# Fitting a minibinder to a bacterial NIPSNAP domain

This site asks one small protein to satisfy several kinds of chemistry. A target helix carries a cluster of acidic side chains, an aromatic pocket lies between helices and sheet, and a strand offers backbone groups for hydrogen bonding. Covering any of them displaces water, so the binder has to supply suitable partners in return.

The target is a bacterial NIPSNAP domain-containing protein: MIIERLTFHVKYGQGDALLGVIREFSKKFASELTGSNNGFRVCTDQTGPMFTVTWDTEFPNLKTWADFEEKSQSVFAREDWQAWFAKMQPLVERGERQLLSVVDM

The starting binder has 76 residues: STAKELIRMIQEYKKRIYEIARQGESEAEFQRLEREKNPLVKKFAEAAGSVFPGWPKFDYSFNDFFISPLIHAFQN

Co-folded model of the target and the binder:
């Protein structure tokens, strides 16, 4: 299992605004992008002063991740998605991406 | 030579990366291609940032979620 983790380092005081924008994403785009496999989770850092937000998407394997990434290119080009991204963009100081393999314990 | 050339190189790396991932080839090759792409993404983000103020700073390579909208904005 693969987890793609997006980490948003939120500008000071903008945490609630970012969560509102992410909730808008969930309403408008999430089913289109995640398809039938909805392993999608958004978390906030309880202890950090930086208002870190993580956005995890689960994939069965790396092939499924690659198929999703390539398919999503048409969504990222759409005006409605671009308008949403423009709301999110100014709230974030810095962003990161990790692609994680889940280890069976 | 510049932002458009960087976009072309980044997109070429992305195609290679997706192909490797689909074929189930070595994780090492996947990771190598990602590492080679990262500095190009950073250079492009810095160049685009001077045109689009307020764009998030990149510390690491991003997937298409972060970089594709910037590429589209730059091209339009």

Every structure and every effect on binding here comes from computational prediction, and none is measured. A script chooses the changes, and each mutant is built on and compared with the parent, the best design so far. Residues belong to the binder unless identified as the target's.

## The loop and the aromatic helix

The modeled complex suggests that p.Pro56Ala with p.His72Asn greatly tightens binding relative to the starting design. Pro56, in the loop, rests against target Gln89 and Val92, whereas Ala56 has no lasting contact. Position 72, in helix 3, is peripheral before and after. The binder repositions, and Lys57 gains hydrogen bonds to the backbone of target Gln89 and Val92, although it also nears the like-charged target Lys11. The Lys14 hydrogen bond to target Gln73 and the Glu34 salt bridge to target Arg97 disappear. Removing the proline ring may let the loop settle differently, but neither change is tested alone. Both carry forward into the new parent.

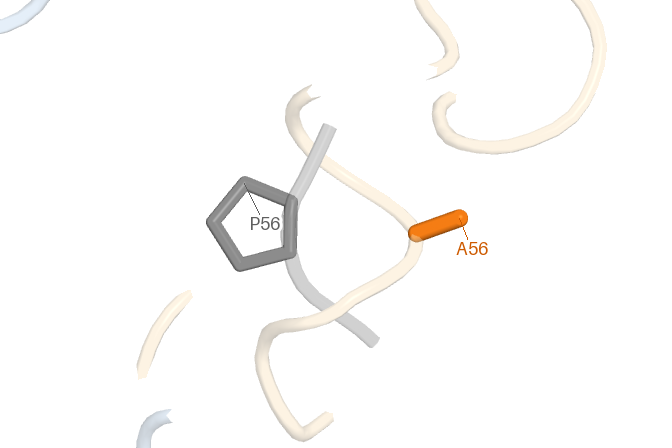
p.Pro56Ala, with the old binder laid onto the new pose and no target residue close enough to draw; close-ups show old side chains in gray, new ones in orange and target residues in blue. These views use one predicted model apiece and draw its polar contacts as dashes; some don't hold up in repeat predictions, and the text doesn't count them.

Once p.Phe30Ser, p.Phe65Tyr and p.Phe66Ile are made, the binder is expected to grip far more loosely than the parent. It has no reliable placement, so only the old contacts can be read. Phe30, in helix 2, covers target Leu62, Trp65 and Leu99, while Phe65 and Phe66, in helix 3, meet target Leu6 and Phe76. Shrinking two rings and adding a hydroxyl to the third plausibly spoils both hydrophobic patches.

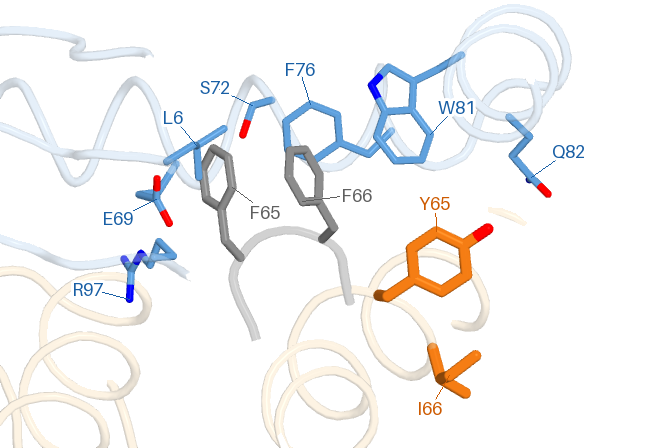
p.Phe65Tyr and p.Phe66Ile laid onto the earlier pose, with target residues including Leu6, Phe76 and Trp81.

Carrying p.Ile17Leu and p.Asp59Arg, the binder is predicted to be severely impaired in binding. Again its position is uncertain. In the parent, Ile17 of helix 1 touches target Trp65, and loop residue Asp59 hydrogen-bonds to the backbone of target Gly95 and Arg97. Arginine here would bring positive charge near target Arg94 and Arg97, though the reshaped side chain at 17 could also contribute.

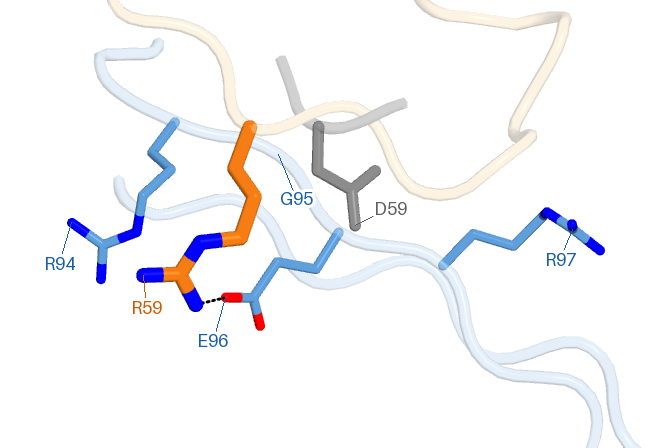
p.Asp59Arg with target Arg94, Gly95, Glu96 and Arg97.

## The acidic helix and the pocket

Computed for p.Tyr18Arg, p.Ser61Asn and p.Ser68Ala: tighter binding than the parent. Tyr18 lies across target Trp65, Ala66, Glu69 and Glu70. Arg18 keeps the Ala66 and Glu70 contacts and forms a salt bridge with target Glu69, as Lys14 now does too. In helix 3, Asn61 still engages target Arg97, and Ala68 gives up serine's hydrogen bonds to target Gln73 for simple packing. Better charge matching is a reasonable explanation, although the credit is shared. All three changes join the parent.

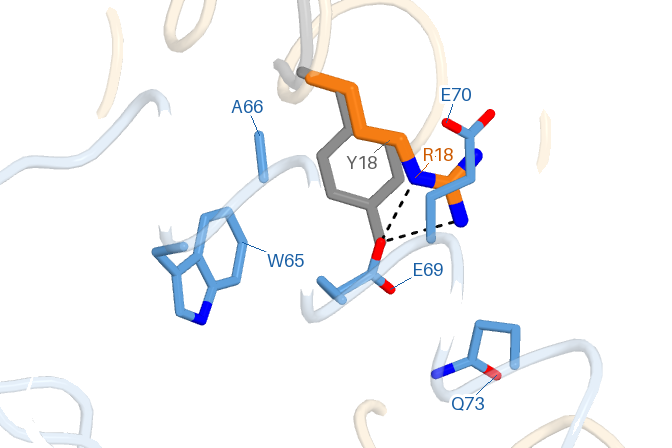
p.Tyr18Arg with target Trp65, Ala66, Glu69, Glu70 and Gln73.

For the p.Phe62Glu, p.Phe65Val and p.Phe66Val mutant, predicted affinity falls steeply. Phe62 normally sits against target Leu6, Phe8, Phe85 and Glu96, but Glu62 only grazes target Arg97. The valines reach the pocket's aromatic walls without reaching target Leu6. The binder moves, and its salt bridges to target Glu69 break. A carboxylate and two short branches probably cannot fill the space that the rings occupy.

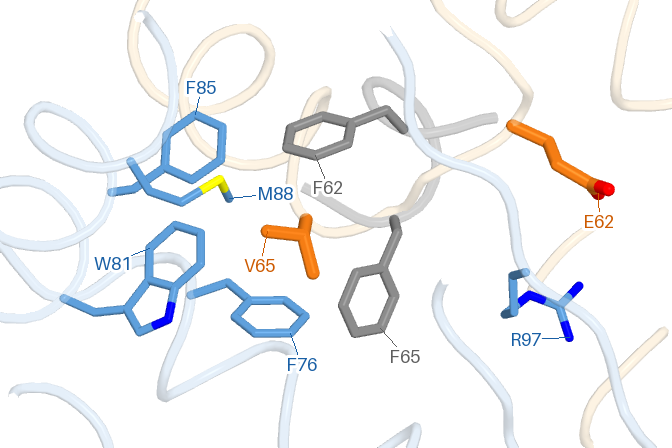
p.Phe65Val and p.Phe62Glu, with the old binder laid onto the new pose, near target Phe76, Trp81, Phe85, Met88 and Arg97.

Following p.Ile17Phe and p.Glu27Ser, the modeled complex shows greatly impaired binding. Phe17 does not maintain isoleucine's contact with target Trp65, and Ser27, in helix 2, loses the hydrogen bond to target Ser101. Phe30 also leaves target Leu99. The larger ring may fit poorly beside this patch, but its effect is not separated from the lost bond.

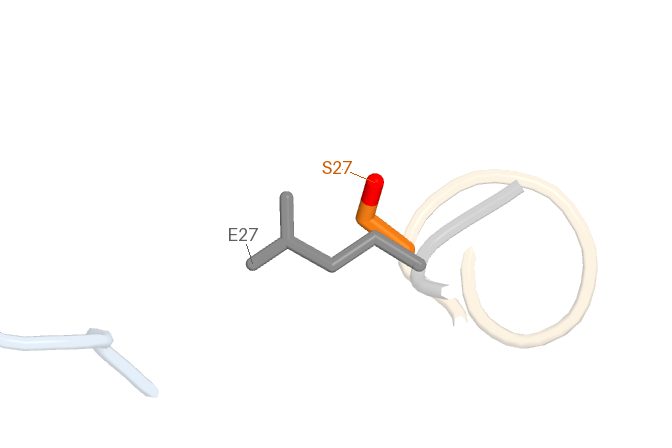
p.Glu27Ser, with the old binder laid onto the new pose and no target residue close enough to draw.

## Helix 3 and the pocket rim

The modeled complex suggests that p.Asp64Pro with p.Pro69Tyr loosens binding considerably. Asp64 only brushes target Arg97, while Pro64 contacts it and target Leu6. Tyr69 keeps proline's contacts with target Trp81 and Gln82 but trades Phe76 for Phe85. The binder shifts, and Lys57 loses its hydrogen bonds to target Gln89 and Val92. Proline lacks an amide hydrogen, so placing it at 64 may distort the helix despite the added contact.

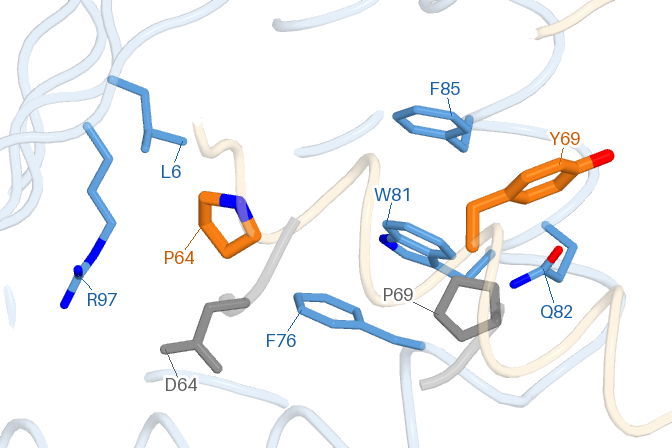
p.Pro69Tyr and p.Asp64Pro with target Leu6, Phe76, Trp81, Gln82, Phe85 and Arg97.

Once p.Lys4Arg, p.Ile17Val and p.Pro69Tyr are made, the binder is predicted to hold the target more loosely than the parent does. Position 4 stays outside the interface, and Val17 still touches target Trp65. Tyr69 contacts target Gln82 and Phe85 but leaves Phe76 and Trp81, while neighboring Ala68 lifts away from target Phe76 and Ala77. Both mutants containing Tyr69 lose ground, which suggests that the rim has little room for it.

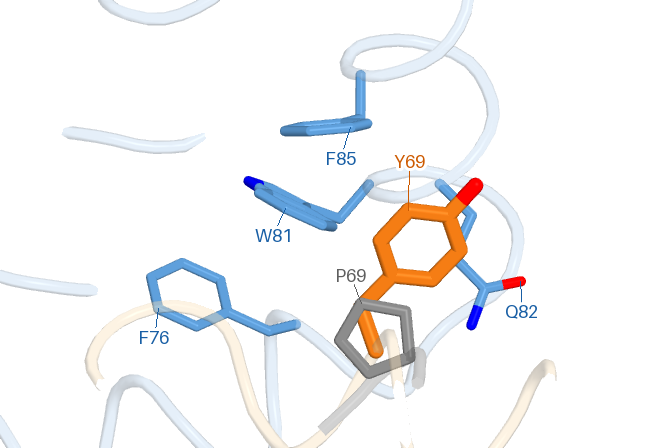
p.Pro69Tyr with target Phe76, Trp81, Gln82 and Phe85.

Carrying p.Arg22Glu and p.Phe62Tyr, the binder is much weaker in modeled binding. Arg22, in helix 1, forms salt bridges with target Asp67 and Glu70, whereas Glu22 puts a negative charge beside Asp67. Tyr62 leaves the pocket and lies against target Arg97. Charge repulsion and the cost of burying a hydroxyl are both credible causes.

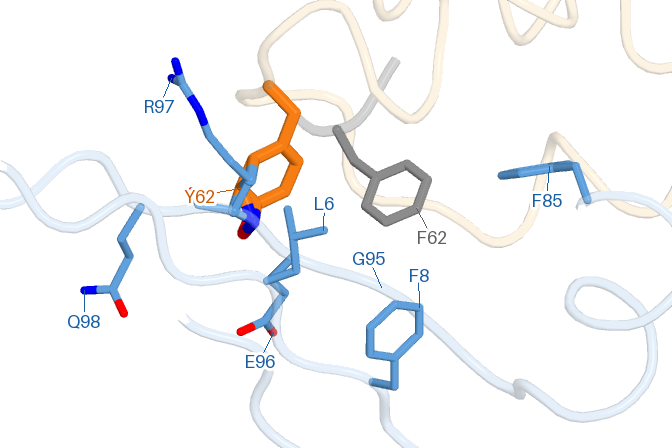
p.Phe62Tyr with target residues including Leu6, Phe8, Phe85 and Arg97.

## The loop and its neighbors

Computed for p.Ile17Val, p.Gly54Arg and p.Asp64Pro: far weaker binding. No dependable arrangement emerges. In the parent, Ile17 meets target Trp65, while Gly54 and Asp64 only skim target Gln89 and Arg97, respectively. Val17 has already appeared in a milder loss, so suspicion falls on the other two changes, which both restrict backbone geometry.

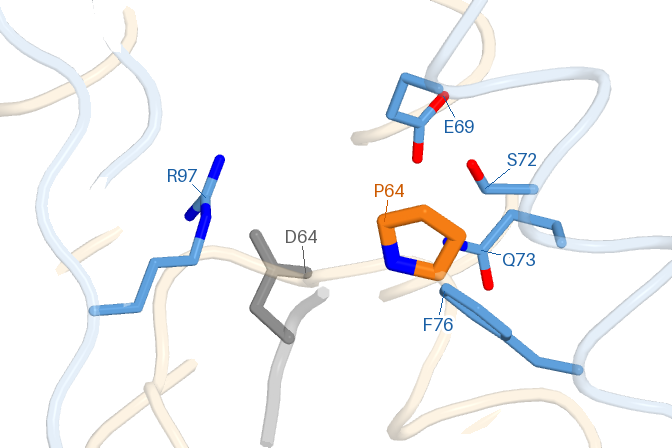
p.Asp64Pro laid onto the earlier pose, with target Glu69, Ser72, Gln73, Phe76 and Arg97.

For the p.Pro53Gln and p.Trp55Lys mutant, expected affinity drops sharply. The model cannot place this binder with confidence. Pro53 has no persistent target contact but may shape the loop, and Trp55 leans on target Phe85. A flexible, charged lysine is probably a poor substitute for that broad aromatic surface.

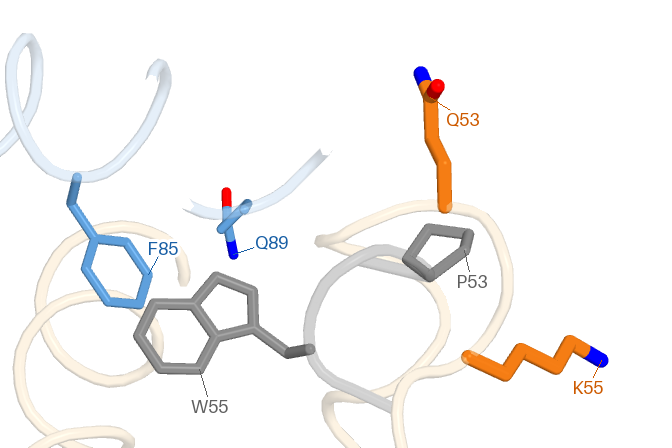
p.Trp55Lys and p.Pro53Gln laid onto the earlier pose, with target Phe85 and Gln89.

## The edges of the interface

Following p.Glu27Phe and p.Pro69Ala, the complex shows essentially unchanged predicted binding, and the parent stays. Phe27 loses the hydrogen bond to target Ser101 and only brushes that residue. Ala69 keeps target Phe76 and Trp81 while releasing Gln82. Unless the changes offset each other, the hydrogen bond is dispensable and a small side chain suffices at 69. This also makes Phe17 the likelier cause of the earlier loss involving Ser27.

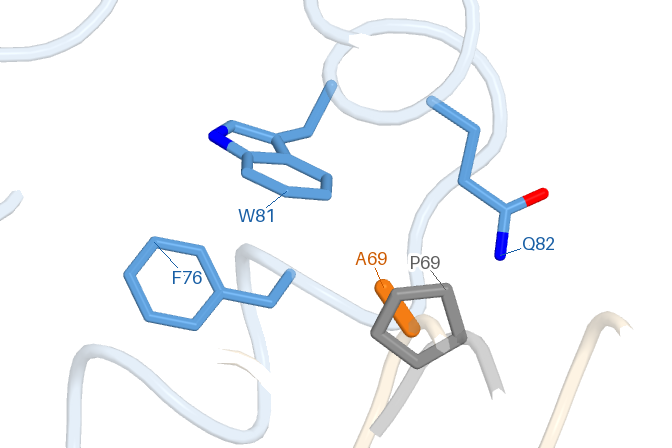
p.Pro69Ala with target Phe76, Trp81 and Gln82.

The modeled complex suggests that p.Arg22Lys with p.Lys57Phe substantially loosens binding. Lys22 retains the salt bridge to target Glu70 but not the one to Asp67. Phe57 cannot make lysine's side-chain hydrogen bonds to the backbone of target Gln89 and Val92, and its main-chain bond to target Gly95 goes too. The binder shifts and loses its salt bridges to target Glu69. Relieving the like-charge encounter with target Lys11 appears to be little compensation.

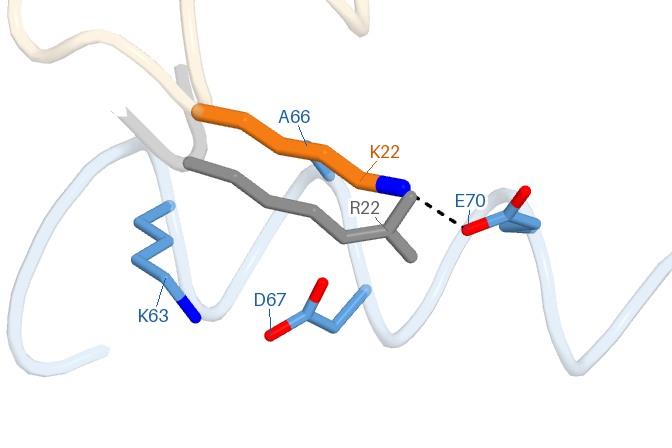
p.Arg22Lys with target Lys63, Ala66, Asp67 and Glu70.

## The hydrophobic patches and their polar borders

Once p.Arg18Tyr and p.Phe66Ser are made, the binder is expected to grip much less tightly. Its placement becomes unreliable. The changes remove Arg18's salt bridge to target Glu69 and the ring that meets target Leu6, Phe76, Trp81 and Phe85. Earlier designs accommodate Tyr18, so the small, polar serine in the pocket is the stronger suspect.

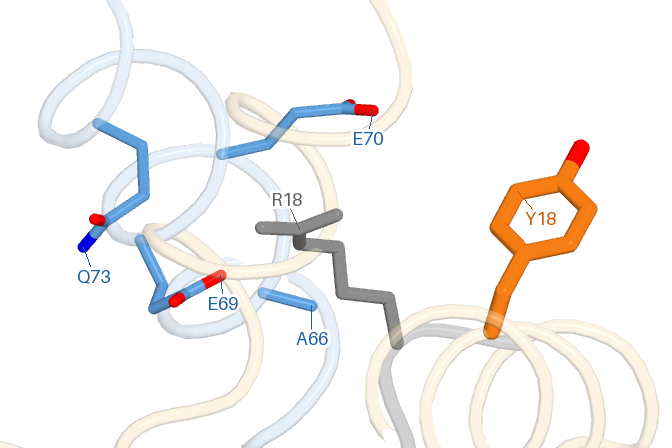
p.Arg18Tyr laid onto the earlier pose, with target Ala66, Glu69, Glu70 and Gln73.

Carrying p.Lys14Ile, p.Phe30Leu and p.Gly54Asn, the binder is strongly impaired in computed binding. Ile14 cannot replace lysine's salt bridge to target Glu69. Leu30 keeps target Leu62 but no longer reaches Trp65 or Leu99, suggesting that this patch needs more than hydrophobicity alone. Asn54 remains marginal near target Gln89, although Lys57 loses its hydrogen bond there. Any of these losses could matter.

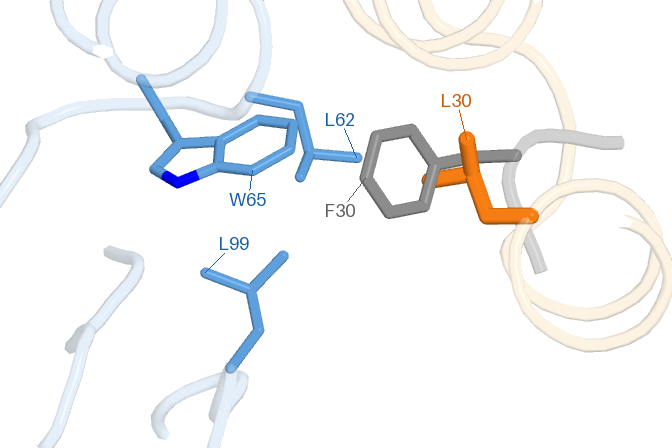
p.Phe30Leu with target Leu62, Trp65 and Leu99.

Computed for p.Asp59Asn, p.Asn61Tyr and p.Phe65Lys: much weaker binding. Asn59 keeps the main-chain bond to target Gly95 but loses aspartate's bond to the backbone of target Arg97, and Tyr61 disengages. Lys65 gains a salt bridge to target Glu4 and still touches Phe76, but gives up target Phe68, Ser72 and Arg97. The new ion pair apparently cannot repay the lost packing and hydrogen bonds.

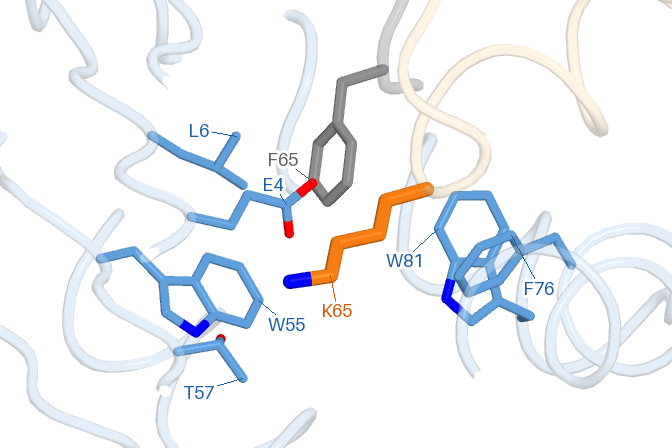
p.Phe65Lys, with the old binder laid onto the new pose, near target residues including Glu4, Leu6, Phe76 and Trp81.

For the p.Trp55Lys, p.Phe65Met and p.Phe66Glu mutant, modeled affinity falls a long way. Lys55 loses target Phe85. Met65 lies against target Phe76, Trp81 and Phe85 instead of reaching Glu4 and Phe68, while Glu66 retains only target Phe85. Lys57 also loses its main-chain bond to target Gly95. Putting charges in place of aromatic rings probably undermines both the pocket and the adjoining loop.

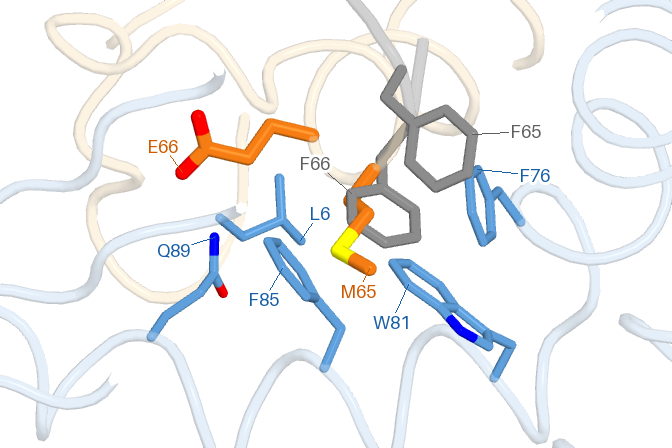
p.Phe65Met and p.Phe66Glu, with the old binder laid onto the new pose, near target Leu6, Phe76, Trp81, Phe85 and Gln89.

Following p.Ala21Leu, p.Gly54Met and p.Phe66Trp, the complex shows greatly impaired predicted binding. Its geometry is too uncertain to give new contacts. In the parent, Ala21 of helix 1 meets target Leu62, Gly54 skims target Gln89, and Phe66 occupies the pocket. Every replacement is larger, so crowding is plausible, though it cannot be assigned to one position.

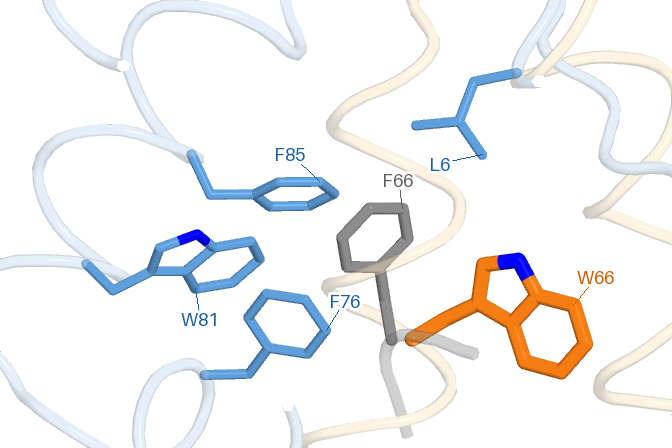
p.Phe66Trp laid onto the earlier pose, with target Leu6, Phe76, Trp81 and Phe85.

## What this target asks of a binder

The best design carries p.Tyr18Arg, p.Pro56Ala, p.Ser61Asn, p.Ser68Ala and p.His72Asn. It has a confidently modeled interface and is predicted to bind far better than the starting design.

Its sequence is: STAKELIRMIQEYKKRIREIARQGESEAEFQRLEREKNPLVKKFAEAAGSVFPGWAKFDYNFNDFFIAPLINAFQN

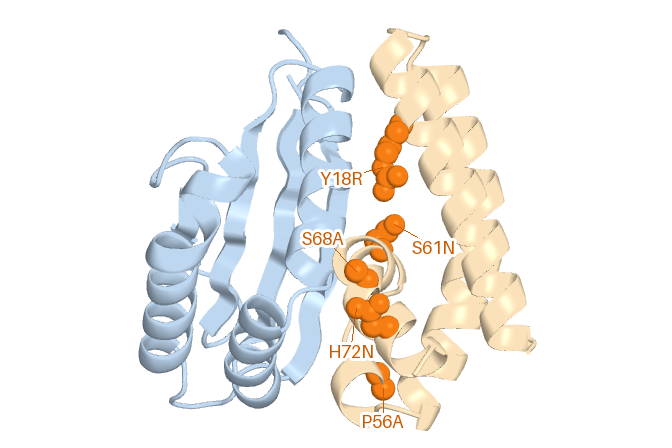
The whole final complex, with the target in pale blue, the binder in pale orange and side chains that differ from the start as orange spheres.

Because every mutant combines changes, preferences at single positions remain inferences. The predictions favor phenylalanine at binder positions 62, 65 and 66, filling the pocket around target Leu6, Phe8, Phe76, Trp81 and Phe85, with Trp55 alongside. Phe30, Ile17 and Ala21 cover the second hydrophobic patch, around target Leu62 and Trp65.

They also favor positive side chains at binder positions 14, 18 and 22, facing target Asp67, Glu69 and Glu70. Along the target strand, Lys57, Asp59 and Asn61 supply hydrogen bonds, largely involving backbone atoms. Small residues suit the pocket rim, with alanine at 68 and proline or alanine at 69, while position 27 appears tolerant.

The predictions disfavor mutants that shrink or charge the pocket rings, add hydroxyls or bulk to them, or place an acid opposite the acidic helix. The same goes for those with tyrosine at 69, proline at 64 or a replacement for Gly54. The favored binder matches the size of each hydrophobic patch and keeps its polar groups where the target offers them a partner.